Engineer: An isoleucine on a target loop lies against two helices of this binder. What are the molecules?

Analyst: The target is a DUF6296 family protein from an unclassified Streptomyces, possibly just one domain, and the binder is an 85-residue miniprotein. Every structure and binding effect here is a computed best guess, not a measurement.

Engineer: The target sequence is: MKTVDRYRLTFTHPGPDARMVTDEVVVERTTAHGPGGNPVYSDPTGILRAEISPAGEVRMLASGAYQSPINPAAEPLS

The starting binder, our initial running best, is: SNFNYSSKFSKEEIEELKKDLYDIFSEYKDTLKKMAKNKSREEIKKMLRIVASLHNGNAYFFLKRMSEEEFEEILMEVFEEVISQ

Co-folded model of the target and the binder:
């Protein structure tokens, strides 16, 4: 079963006048696994961490409580 | 600059946003100080925008209603305050 070493995460935010703002971050596979049993991926700073399923479903991980429903899109890179 | 004079948000609303962002960014103070040394201003703004939107639904409310320029200026103002500690 092939594993994905890196993903591009695309965060999309609505702006005023229906404009969309996008931000892209590359995350790399770590040795950790999240609560759902999928690998944890991290950006180079360690601030952005995500559990990503084999189907590309993203769950952002953070300390503290999340209140935003933002789920970035994940595109495999390798 | 004259940017704040054209804002459609009150000083009180902007100060509440700044307080929330300060608390959020303070959790990452040491990492943000490292980014200040190693990353461009644009890369820092991108990270701060993402972090704010993930940790605080009020930031998402402002993203929808506030100009990108005004929001980014607020992000950078708070960022500079946090890393000065």
């Amino acid at each position: 079963m092939k594993t994905v070493d890196r993903y591009r995460l695309t965060f999309t935010h609505p702006g005023p006048d229906a404009r969309m703002v996008t931000d892209e971050v590359v995350v790399e596979r770590t040795t950790a696994h999240g609560p759902g049993g999928n690998p944890v991926y991290s950006d180079p700073t360690g601030i952005l961490r995500a559990e990503i399923s084999p189907a590309g479903e993203v769950r952002m991980l953070a300390s503290g409580a999340y209140q935003s429903p933002i789920n970035p899109a994940a595109e495999p890179l390798s | 600059s004259n940017f704040n004079y054209s804002s459609k948000f009150s000083k009180e609303e902007i100060e509440e946003l700044k307080k929330d962002l300060y608390d959020i960014f303070s959790e990452y103070k040491d990492t943000l100080k490292k980014m200040a040394k190693n990353k461009s201003r644009e890369e820092i703004k991108k990270m701060l925008r993402i972090v704010a939107s993930l940790h605080n639904g009020n930031a998402y409310f402002f993203l929808k209603r506030m100009s990108e320029e005004e929001f980014e200026e607020i992000l950078m103002e708070v960022f500079e305050e946090v890393i000065s500690q």

Analyst: That isoleucine is target I47. The binder's first helix covers it and target T45, the second crosses target F11, D23, L48 and M60, and the third reaches target H13 and P14.

Engineer: Every swap is in the binder. Is M47->R + L54->V an upgrade over the running best?

Analyst: No, it's a predicted downgrade. Binder M47 rests on target I47 and L48, and arginine trades that nonpolar contact for a salt bridge to target D43. V54 keeps the leucine's partners, target F11, M60 and I70, and adds L48. Binder K46 also loses target D23. The salt bridge may not repay these losses.

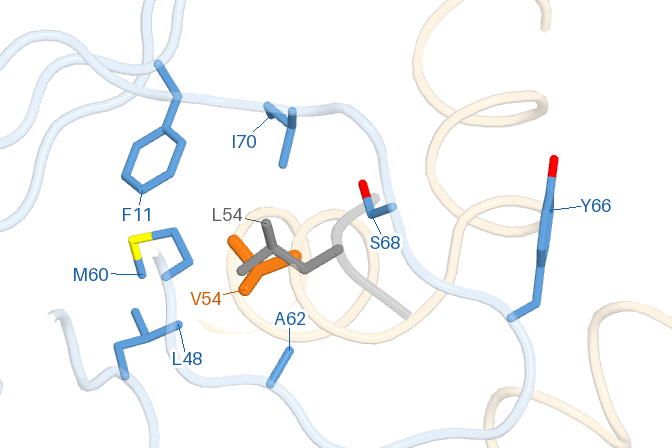
L54->V near target F11, L48, M60 and I70, with old side chains gray, new ones orange and target residues blue. In every panel, a dashed line is a polar contact in that particular model; some don't hold up in repeat predictions, and the text doesn't count them.

Engineer: Rank K46->E + V51->I against the running best.

Analyst: The running best is predicted to bind far more strongly, and the mutant has no reliable placement. Binder K46 lies against target D23, where glutamate could be repelled. V51 only grazes target I47 and L48, but a bulkier residue might crowd them. Either swap could be responsible.

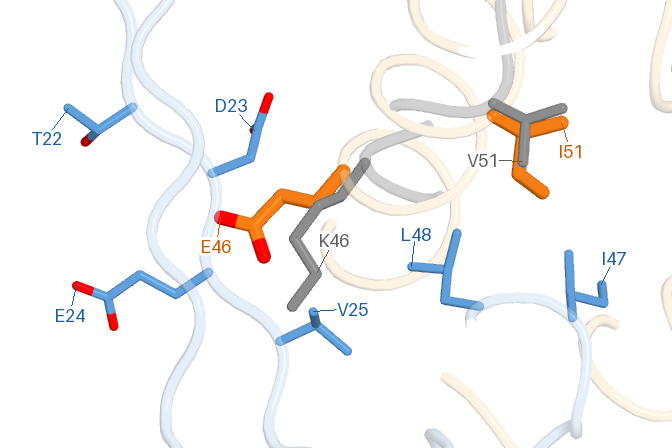
K46->E + V51->I near target D23, E24, I47 and L48.

Engineer: Would Y60->M + S67->I hurt the binder's grip?

Analyst: Yes, it is expected to weaken binding. Binder Y60 spans target P14 and I70, while methionine keeps only I70, suggesting that the broad ring covers this patch better. Position 67 also loses its faint touch on target P16.

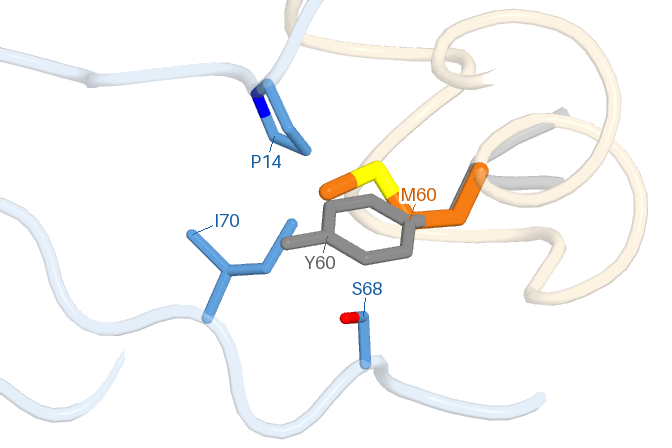
Y60->M near target P14, S68 and I70.

Engineer: How does Y28->H + L54->K affect recognition of the target?

Analyst: Predicted recognition suffers badly, with no trustworthy bound arrangement. Binder Y28 leans on target I47, and L54 sits among target F11, M60 and I70. Burying a charge among those greasy side chains is probably costly, although the lysine isn't tested alone.

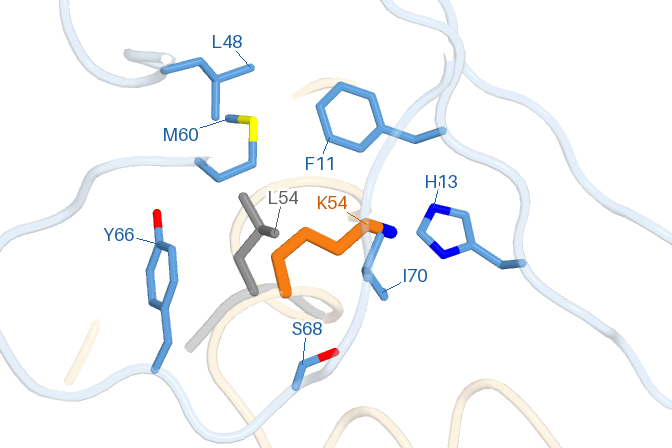
L54->K, overlaid on the earlier design's pose, near target F11, M60 and I70.

Engineer: Is binding lost with V51->G + L54->V?

Analyst: No, the prediction is a gain, so this becomes the running best. Binder V54 retains target F11, M60 and I70, and its backbone now hydrogen-bonds with target S68. G51, like the valine before it, hardly meets the target, but binder I24 and F25 now reach target I47. Smaller side chains may let the helices settle closer. L54->V also appears in a losing mutant, so its companion swap seems to matter.

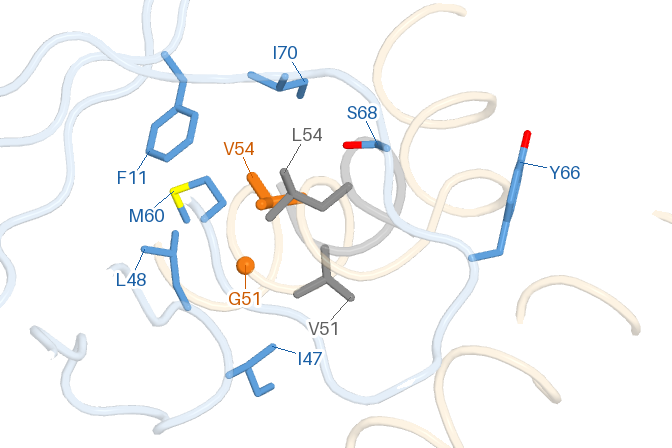
V51->G + L54->V near target F11, I47, M60 and S68.

Engineer: Is I50->V + R65->K an upgrade?

Analyst: No, a computed downgrade. Binder V50 keeps the isoleucine's contacts with target F11 and D23 and adds V25 and L48, while position 65 still just brushes target P16. Binder Y28 loses a hydrogen bond to target R49, but the contacts don't clearly explain the decline.

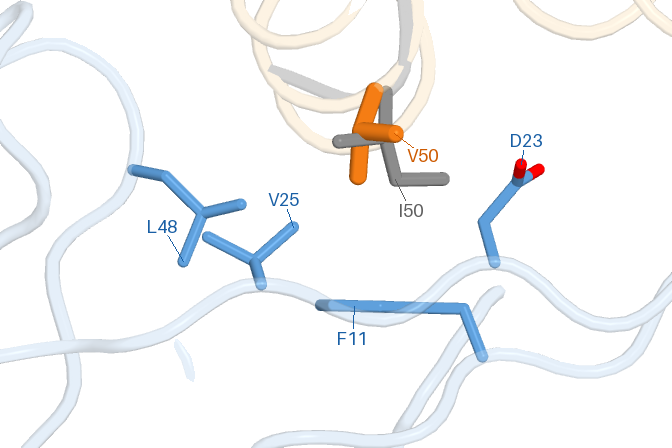
I50->V near target F11, D23, V25 and L48.

Engineer: Which binds more strongly, Y28->H + T31->N or the running best?

Analyst: The running best, by prediction. Both new side chains hydrogen-bond to the backbone of target T45, but position 28 gives up target R49. Binder V54 and G57 also lose backbone bonds to target S68 and Y66. The new bonds may come at the expense of the fit elsewhere.

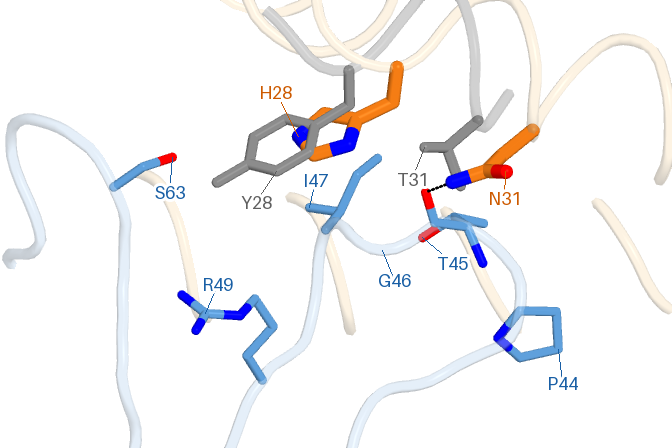
Y28->H + T31->N near target T45, G46, I47 and R49.

Engineer: Would H55->N + L63->Y hurt the grip?

Analyst: No, predicted binding holds steady, and the running best stays. Binder H55 simply lies against target I47, whereas asparagine hydrogen-bonds to the backbone of target I47, L61 and S63. Binder Y63 keeps target H13 and adds G15 and P16. Losses elsewhere, including binder I50 against target F11, may cancel these gains.

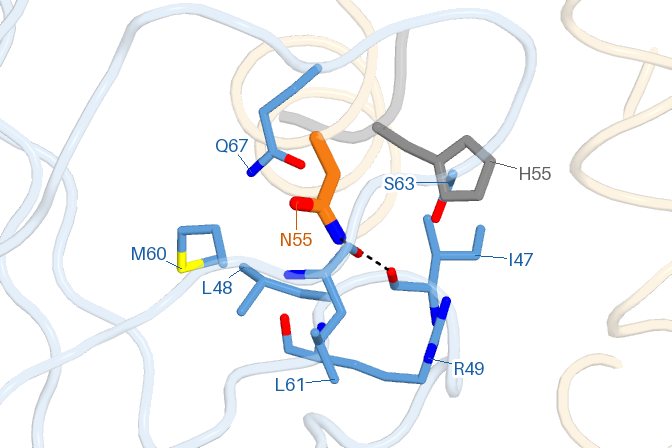
H55->N near target I47, L61 and S63.

Engineer: Help me understand what Y28->E + G57->N does to recognition.

Analyst: It looks essentially the same in the prediction, so neither swap is kept. Binder E28 still covers target G46 and I47, with a salt bridge to target R49 replacing the tyrosine's hydrogen bond. N57 lies against target Y66 and S68 but loses the glycine's backbone bond to Y66. These seem to be even trades.

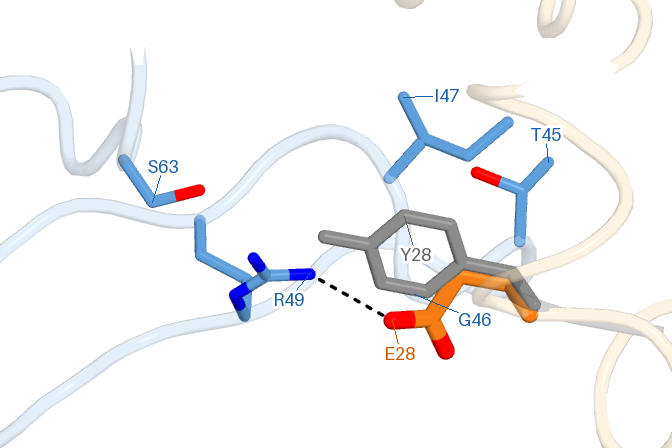
Y28->E near target G46, I47 and R49.

Engineer: Is binding lost with L32->M + L48->I?

Analyst: Yes, modelled binding declines. Binder M32 keeps target T45 and adds I47, but binder position 48 loses its light touch on both. Hydrogen bonds to target S63 and R49 also disappear. The swaps may disturb how the first two helices sit together.

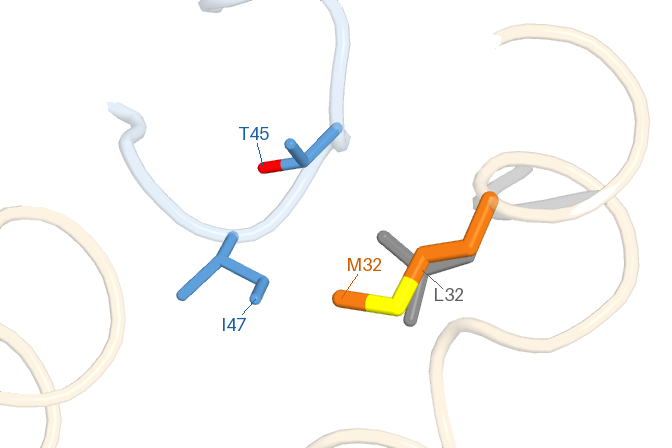
L32->M near target T45 and I47.

Engineer: Is A52->N + L63->M an upgrade?

Analyst: No, it's a large predicted downgrade. Binder position 52 still only skims target I47, and 63 still meets target H13. Elsewhere, binder K39 and M47 lose target P44 and T45, while other contacts form. None of this accounts well for so big a drop.

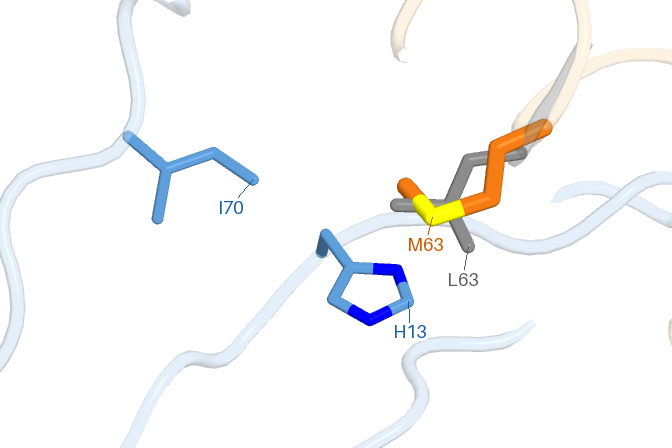
L63->M near target H13 and I70.

Engineer: Rank N58->L + L63->A against the running best.

Analyst: The running best is expected to bind much more strongly. Binder L63 rests on target H13, whereas alanine only grazes target P16, and position 58 loses its slight contact with target Y66. Binder V54 also loses its backbone bond to target S68. Alanine is plausibly too short, though both swaps may contribute.

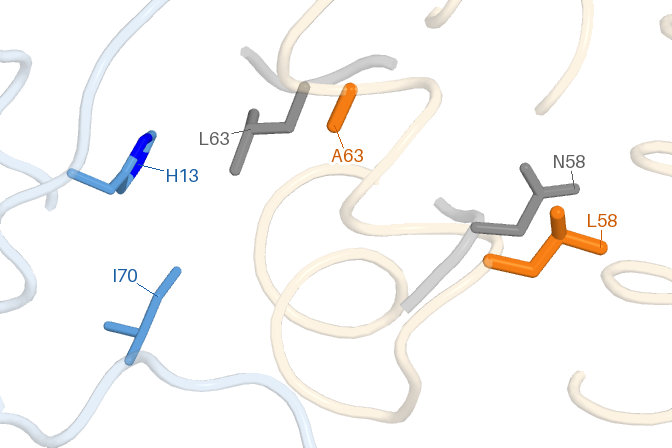
N58->L + L63->A, with target H13 and I70.

Engineer: Would K39->H + I50->T hurt the grip?

Analyst: Yes, predicted binding weakens sharply, and the mutant finds no dependable position. Binder K39 lies along target P44, and I50 covers target F11 and D23. Threonine brings a hydroxyl to a largely nonpolar spot, a likely cost, but the histidine could share the blame.

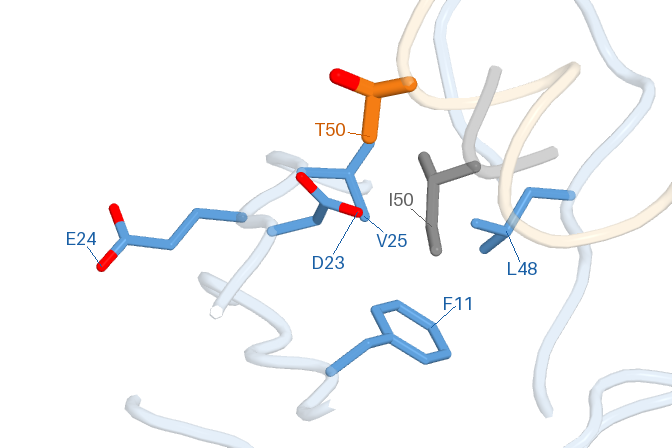
I50->T near target F11, D23, V25 and L48.

Engineer: What does M35->V + H55->N do to recognition?

Analyst: Predicted recognition improves, making this the running best. Binder V35 keeps the methionine's contact with target P44 and adds T45. N55 replaces the histidine's contact with target I47 with hydrogen bonds to the backbone of I47 and S63, as suits a small amide beside loops. Some hydrogen bonds elsewhere are lost, and since H55->N with L63->Y is neutral, asparagine can't take sole credit.

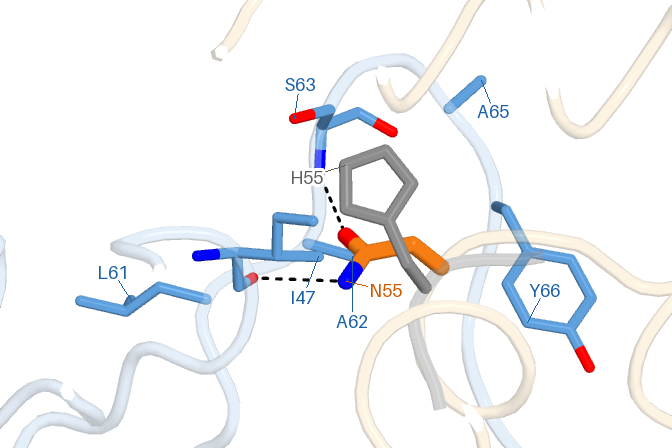
H55->N near target I47, A62 and S63.

Engineer: Is binding lost with Y28->H + R49->K?

Analyst: No, it's predicted to strengthen, and both swaps join the running best. Binder H28 stays on target G46 and I47 but drops the tyrosine's hydrogen bond to target S63, which binder N55 picks up. Binder K49 preserves the arginine's salt bridge to target D23, and V54 gains target M60, although binder E68 comes unfavorably near D23. Y28->H also features in losing mutants, so its value probably depends on context.

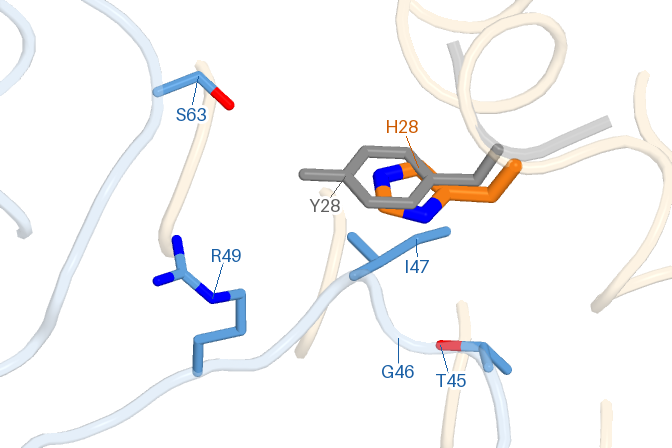
Y28->H near target G46, I47 and S63.

Engineer: Is H28->F + N55->P an upgrade?

Analyst: No, it's a steep computed downgrade. Binder F28 covers target G46 and I47 just as histidine does. P55, however, loses the asparagine's hydrogen bonds to target I47 and S63 and its contact with A62. Proline cannot donate hydrogen bonds and can distort a helix, making it the likelier cause.

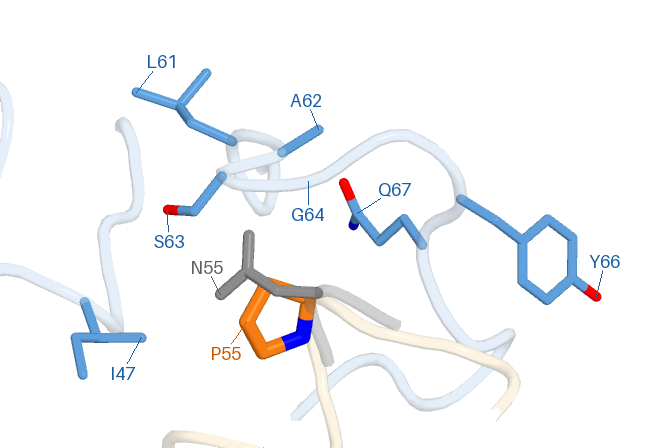
N55->P near target I47, A62 and S63.

Engineer: Which design is best overall?

Analyst: The one carrying Y28->H + M35->V + R49->K + V51->G + L54->V + H55->N. It is predicted to bind far better than the start, with a confidently modelled interface.

Its sequence is: SNFNYSSKFSKEEIEELKKDLYDIFSEHKDTLKKVAKNKSREEIKKMLKIGASVNNGNAYFFLKRMSEEEFEEILMEVFEEVISQ

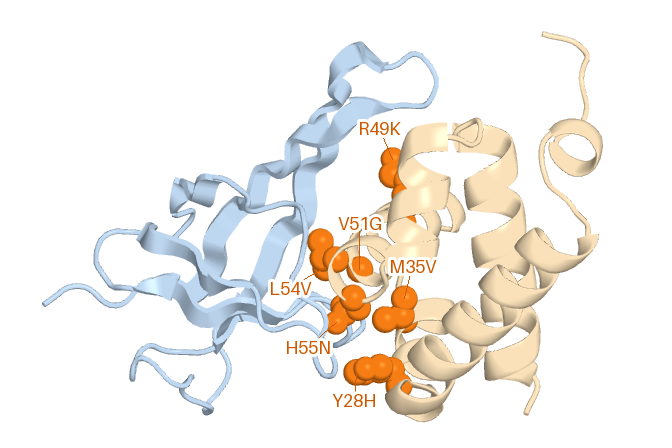
The whole final complex, with the target pale blue, the binder pale orange and side chains that differ from the start as orange spheres.

Engineer: So what does this target want from a binder?

Analyst: The predictions favor mostly nonpolar cover for the target loop from P44 to I47, supplied by binder I24, F25, T31, L32, V35 and M47. Position 28 sits there too and can accept tyrosine, histidine or glutamate, depending on the other swaps.

Around target F11 and M60, they favor isoleucine at binder 50 and valine at 54, paired with glycine at 51. Beside that patch, they favor a positive charge at binder 49 for target D23, and asparagine at 55 to bond with target I47 and S63. On the third helix, they favor tyrosine at binder 60 against target I70, and leucine at 63 against target H13.

The likely things to avoid, all inferred from paired swaps, are charge at binder 47 or 54, an acid at 46, a smaller or polar residue at 50, proline at 55, and alanine or methionine at 63.